User: The target is the RNA polymerase sigma-70 factor from Acidithiobacillus.

Target sequence: MLFRDLHTRGYRMALLDLRDSALAWDVVQETSEALLRHYAQHPVAELVPLFYSILRNRIRDQQRRFRLEKFLGPWRDQAEGMESDLEGAVDPSAGPEARASGQELGAHIEWALAQLPVRQREAFLLREWEQLSVEETALAMACSPGSVKVHHFRALRKLRSLLADRFEEGL

Starting minibinder: SEEEDEKDKKEIKVLSKEYEKLLKEALSDPKVVSNERFQLYITVLNGIVGPDSDDYKQNVIFYKFAIDRLRARLQ

The predicted pose of the binder on its target:
Amino acid sequence: MLFRDLHTRGYRMALLDLRDSALAWDVVQETSEALLRHYAQHPVAELVPLFYSILRNRIRDQQRRFRLEKFLGPWRDQAEGMESDLEGAVDPSAGPEARASGQELGAHIEWALAQLPVRQREAFLLREWEQLSVEETALAMACSPGSVKVHHFRALRKLRSLLADRFEEGL
Amino acid sequence: SEEEDEKDKKEIKVLSKEYEKLLKEALSDPKVVSNERFQLYITVLNGIVGPDSDDYKQNVIFYKFAIDRLRARLQ
Repeated sequence: MLFRDLHTRGYRMALLDLRDSALAWDVVQETSEALLRHYAQHPVAELVPLFYSILRNRIRDQQRRFRLEKFLGPWRDQAEGMESDLEGAVDPSAGPEARASGQELGAHIEWALAQLPVRQREAFLLREWEQLSVEETALAMACSPGSVKVHHFRALRKLRSLLADRFEEGL
Repeated sequence: SEEEDEKDKKEIKVLSKEYEKLLKEALSDPKVVSNERFQLYITVLNGIVGPDSDDYKQNVIFYKFAIDRLRARLQ
């Protein structure tokens, strides 16, 4: 079913940005409810870009709430000492190689995706994972098709650089 | 040089066939296909090997990387 597939794919995108599984599911659920409430009569081809447009906005809303909590957190850090935001945050880049085994290859890919600027990661996932056209991606990202092409190209180049750094050839 | 480019083009052709073979093998396994993290992984590998580029040596390197990662994942 279309919404079941979108939930799974949308969850992965939200998780990469929010790094909180429960929050990512909540945001995806809210996105699906909003889509059904306001756009249920739209053609199916329009629902997918609209889903990601709504999801992206809700992710940004959650990230703004995190920033506000982090702003208040410096006051708490002074009161609590060494509990700094470092201990409270799980950094996906915090050692993909230090923890890398054959079983952690997916974490390496997720680390690389997490290193991308947000718009580059969005363009990559929408174009490559969701197979959206450049125009559909532009609608979802609220930007021009030209910007989508640039973000996508830069994402691929960055991913190549990040993943090839482990390759012994050196280039 | 034209000789280096020709060698790399031949190697790309061989590597791309090997990559496609491994990819078909991976996508034929229902346990692998149902694994969303693995599908994301495949998506990234396809992206980095997909662009046409005049840098044939770099393309060889990325195909070798993708093959190595896909083999490791399938084992």

All structures and binding changes here are computed predictions, not measurements.

Is there any binding benefit from the binder mutations I48D/N59D?

Expert: None, they are a predicted liability. They put negative charges on helices 3 and 4, but neither this variant nor the start docks reliably, so contacts cannot explain the loss.

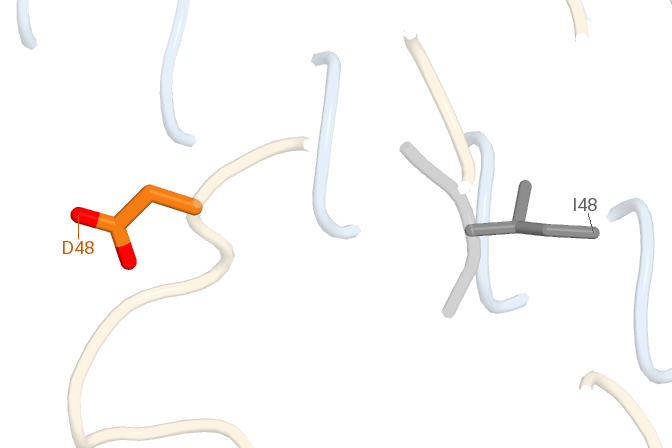
I48D, with the old side chain gray and the new one orange; target residues, blue in close-ups, are too distant to appear. Dashes in these pictures mark polar contacts in a single prediction; only those that persist from model to model count as bonds in the text.

User: Does Y41I/K64V cost us anything in binding?

Expert: Yes, predicted binding drops. Isoleucine and valine branch near the backbone and may suit these helices poorly, though there is no dependable complex to judge from.

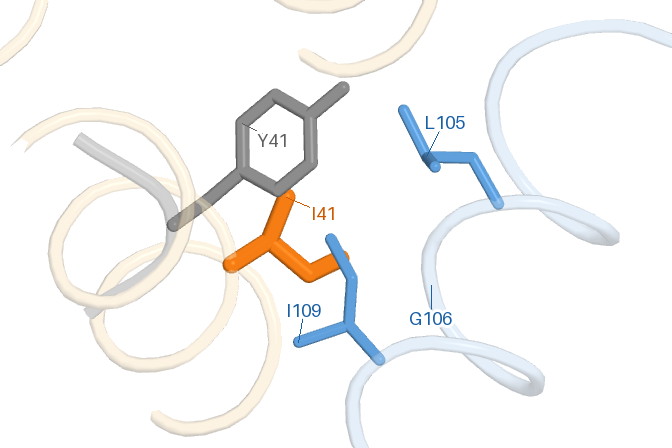
Y41I beside target Leu105, Gly106 and Ile109.

User: How does R37K/R73E stack up against the start?

Expert: Roughly level in the predictions. Binder position 37 stays positive and position 73 reverses its charge. Placement on the target remains uncertain, and the start stays the working design.

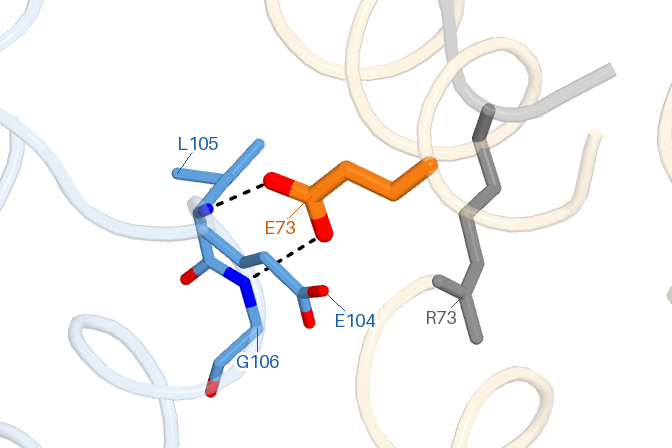
R73E with target Glu104, Leu105 and Gly106.

User: Does L40V/P51V help or hurt?

Expert: It is predicted to hurt. It shortens a hydrophobic side chain on helix 3 and removes a rigid loop proline. With the docking unresolved, the cause is unclear.

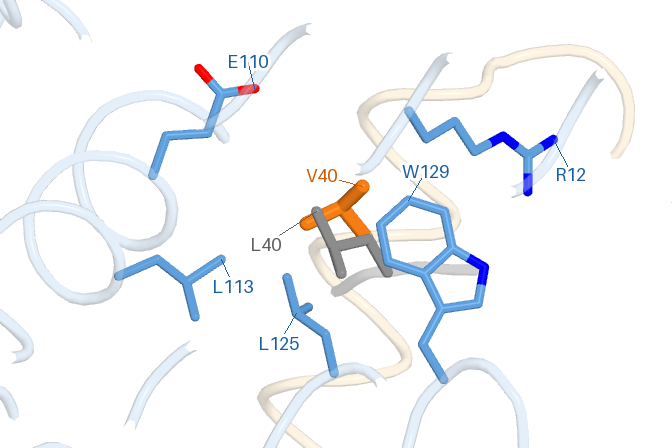
L40V near target Leu113, Leu125 and Trp129.

User: Any benefit from L40V/K57H?

Expert: None, modelled binding is weaker, again without a trustworthy pose. Suspicion falls on the repeated L40V, but the histidine on helix 4 could also contribute.

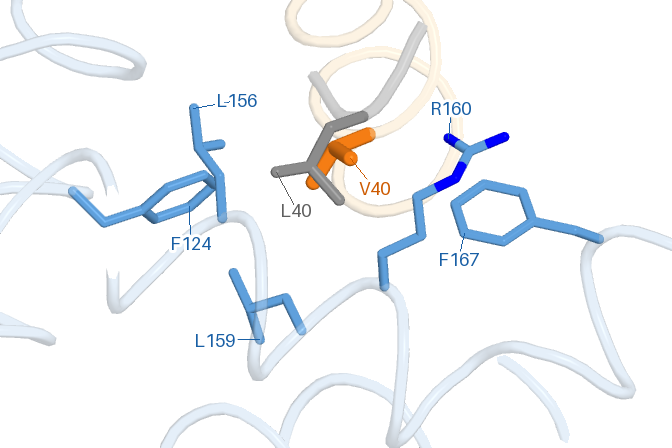
L40V with target Phe124, Leu156 and Arg160.

User: Does L40W/F62E cost us anything?

Expert: Yes, binding is expected to weaken. Helix 3 gains bulk, while helix 4 trades an aromatic ring for a charge. No reliable contacts explain the result, and we keep the start.

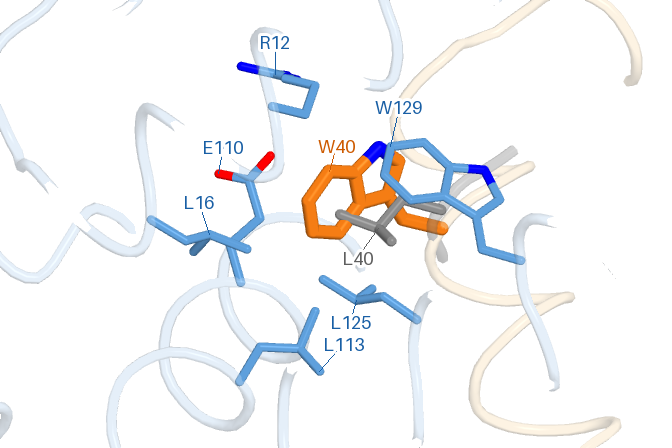
L40W near target Arg12, Leu113 and Trp129.

User: How does D68A/R69V compare with the working design?

Expert: Far ahead on predicted binding, and the binder now has a well-defined pose. On helix 4, Val69 rests against target Leu105 and Ile109, while Ala68 just grazes Leu105. Replacing two charged residues with small nonpolar ones probably lets the helix settle onto this hydrophobic patch, though neither mutation can be credited alone. This becomes the working design.

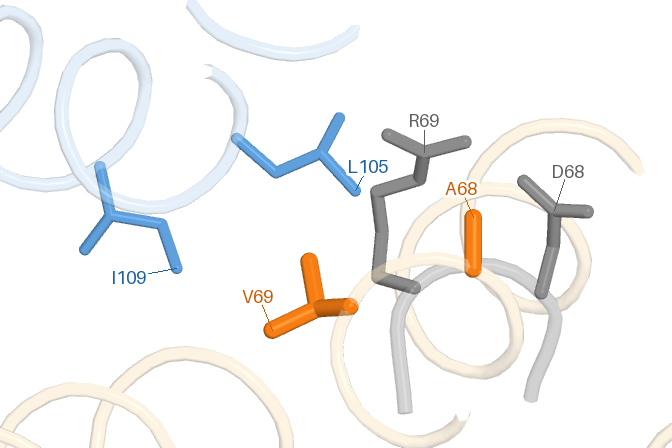
D68A/R69V with target Leu105 and Ile109.

User: Does V44I/I48L help or hurt?

Expert: It hurts predicted binding badly. In the working design, Val44 nestles among target Ile109, Leu113 and Phe124. Binder Ile48 lies against target Leu159, Arg160 and Leu163, with a backbone hydrogen bond to Arg160. Both mutations are conservative, yet the pose becomes uncertain, suggesting that shape matters here as well as hydrophobicity. Neither is kept.

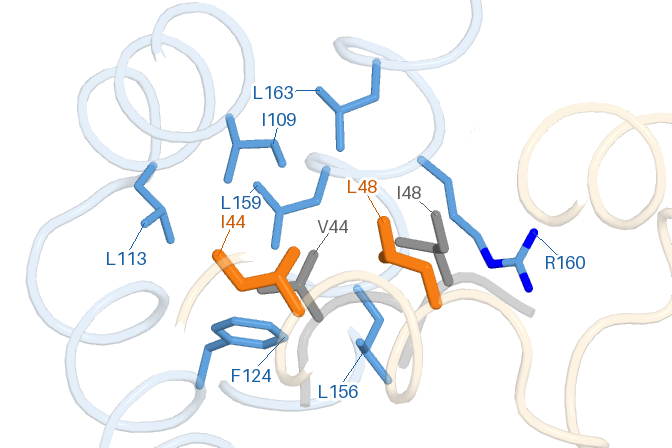
V44I/I48L among target Ile109, Leu113, Phe124, Arg160 and Leu163.

User: Any binding benefit from Y41H/G47A?

Expert: Yes, a predicted benefit. Binder His41 keeps the tyrosine's contacts with target Gly106, Ile109 and Glu110, including the hydrogen bond to Glu110. Binder Gly47 only brushes target Leu156, whereas Ala47 meets target Phe124. The added methyl may fill a gap and steady helix 3, although its effect is not isolated.

Elsewhere, binder Glu36 leaves target Asp5, Thr8 and Arg9, trading a salt bridge with Arg9 for one with Arg67, and binder Arg37 reaches target Phe71. Both mutations carry forward.

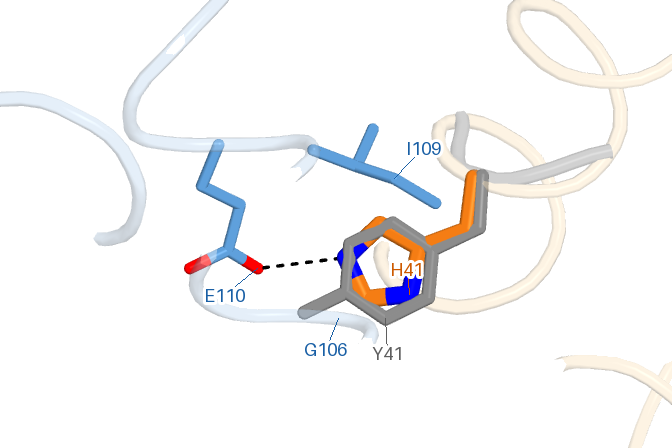
Y41H beside target Gly106, Ile109 and Glu110.

User: Does H41Y/F62L cost us any binding?

Expert: No, it gains predicted binding. The restored Tyr41 keeps the histidine's contacts and adds a hydrogen bond to the backbone of target Gly106. Binder Leu62 touches target Arg160 and Ala164, as the phenylalanine does, and also Leu163.

Binder Gln58 and Ala68 pick up target Arg160 and Phe167 respectively, while binder Thr43 loses target Phe124 and binder Ile48 loses target Leu163. Leucine may seat helix 4 better, but the new hydrogen bond could matter too. This is now the working design.

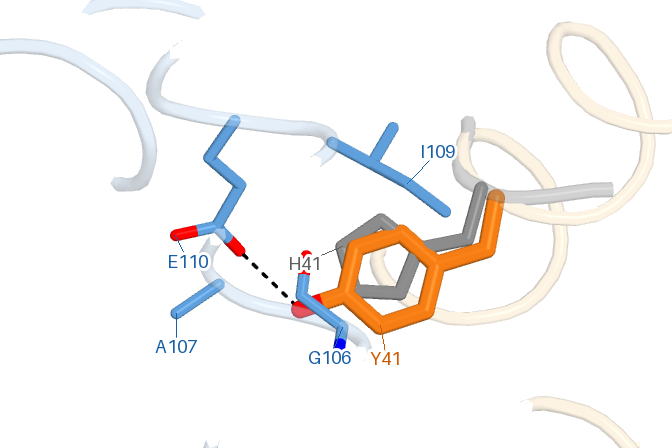
H41Y beside target Gly106, Ala107, Ile109 and Glu110.

User: How does E36F/I48K stack up against it?

Expert: Far behind in the predictions, with no reliable pose. Binder Glu36 forms a salt bridge with target Arg67 and touches Phe71, and phenylalanine cannot supply that charge. Lysine in place of binder Ile48 would put a positive charge beside target Arg160. Either could be responsible, and both are dropped.

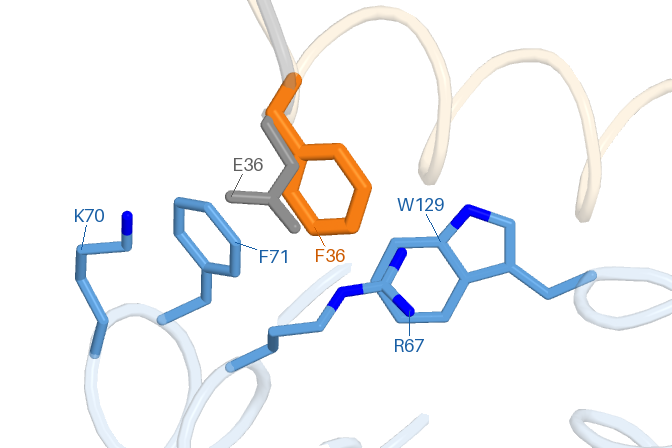
E36F with target Arg67, Lys70, Phe71 and Trp129.

User: Does R37S/Y41Q help or hurt?

Expert: It hurts computed binding. Binder Arg37 leans on target Phe71 and forms a salt bridge with Glu110, while serine offers only a hydrogen bond to Glu110. Binder Gln41 still touches target Gly106 and Ile109 and hydrogen-bonds to Glu110, but loses the packing against Glu110 and the bond to Gly106's backbone. Smaller polar groups seem a poor substitute here, so the working design stands.

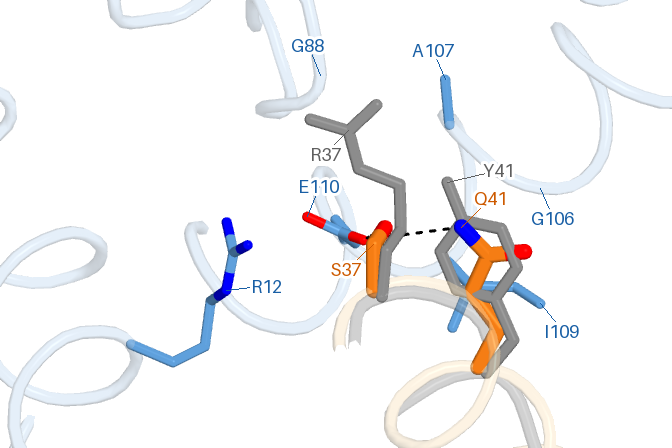
R37S/Y41Q near target Gly106, Ile109 and Glu110.

User: Is there any benefit from L40W/A47H?

Expert: None, it is a large predicted liability and is not kept. Binder Leu40 contacts target Leu113 and Trp129, but tryptophan retains only Trp129. Binder His47 keeps the alanine's contacts with target Phe124 and Glu128, adding Leu156, a hydrogen bond to Glu128 and a backbone hydrogen bond to Arg160.

However, binder Tyr41 loses its bond to target Gly106, and binder Val44 and Ala68 part from target Leu113 and Phe167 respectively. The extra bulk plausibly shifts the whole binder, outweighing the local gains.

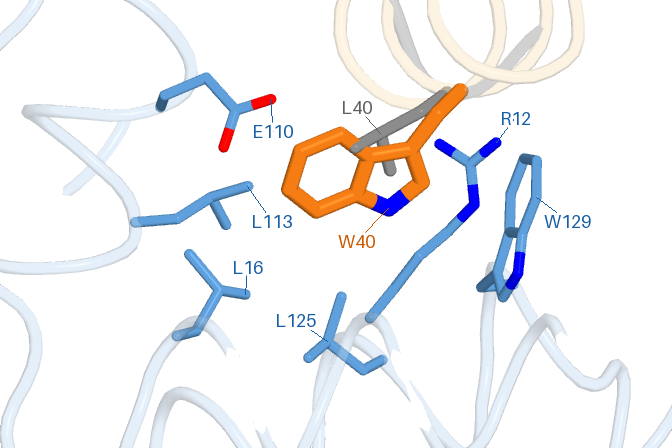
L40W near target Leu113, Leu125 and Trp129.

User: Does I48K/I61Y cost us anything?

Expert: Yes, a great deal of predicted binding, and the variant no longer docks convincingly. Binder Ile48 lies against target Arg160, and binder Ile61 against target Ala164 and Glu168. Both variants containing I48K fare very poorly, consistent with repulsion from Arg160, but crowding by the tyrosine could contribute. The working design is unchanged.

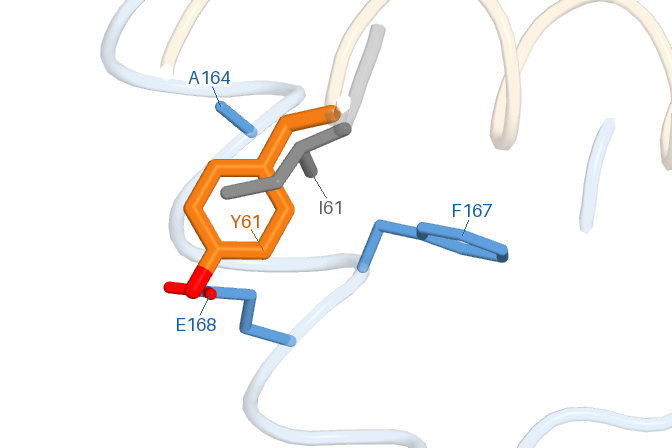
I61Y with target Ala164, Phe167 and Glu168.

User: How does V44W/K64Y compare with the working design?

Expert: Far behind on modelled binding, with its placement uncertain. Tryptophan is probably too large for the space binder Val44 occupies among target Ile109, Leu113 and Phe124. Binder Lys64 only skims target Phe167, so its replacement seems the less likely cause. Neither mutation is kept.

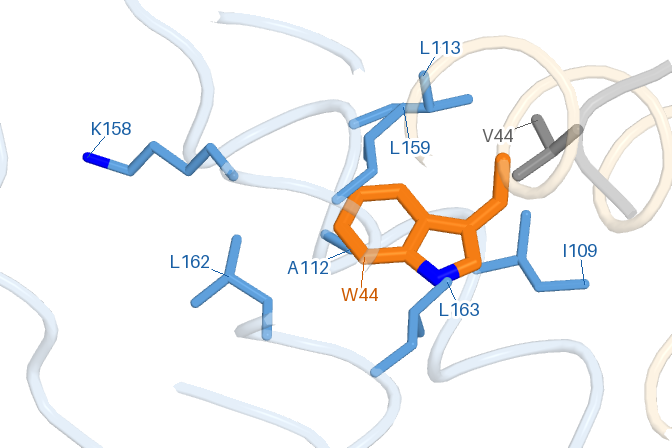
V44W among target Ile109, Leu113, Leu159 and Leu163.

User: Which design comes out best overall?

Expert: The one carrying G47A/F62L/D68A/R69V, with Tyr41 restored. It is predicted to bind far better than the start, through a confidently modelled interface.

Its sequence: SEEEDEKDKKEIKVLSKEYEKLLKEALSDPKVVSNERFQLYITVLNAIVGPDSDDYKQNVILYKFAIAVLRARLQ

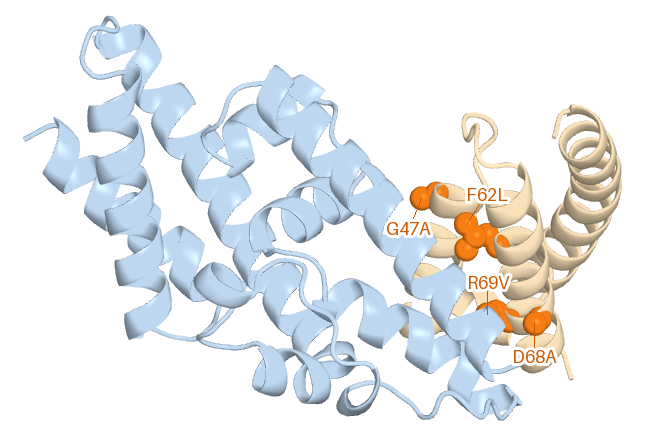
The whole complex, with the target pale blue, the binder pale orange and side chains that differ from the start as orange spheres.

User: What does this target want from a binder?

Expert: The predictions favor a closely fitted, mostly nonpolar face on binder helices 3 and 4. On helix 3, that means Leu40 against target Leu113 and Trp129, compact Val44 and Ala47 against target Phe124, Leu45 against target Ile109, and Ile48 against target Arg160.

On helix 4, they favor aliphatic Ile61 and Leu62 around target Ala164, and small nonpolar residues at 68 and 69, facing target Phe167, Leu105 and Ile109. Binder Phe65 spans target His108, Ile109, Leu163 and Phe167, though no variant tests it.

Around this core, the favored polar partners are an acid at binder position 36 for target Arg67, a long basic side chain at 37 for target Glu110, and a hydrogen-bonding ring at 41 for target Glu110 and Gly106.

Because the mutations come in pairs, individual preferences are inferences. The predictions argue against charge at binder positions 48, 68 and 69, bulky rings at 40, 44 and 47, and even modest reshaping of Val44 and Ile48 together.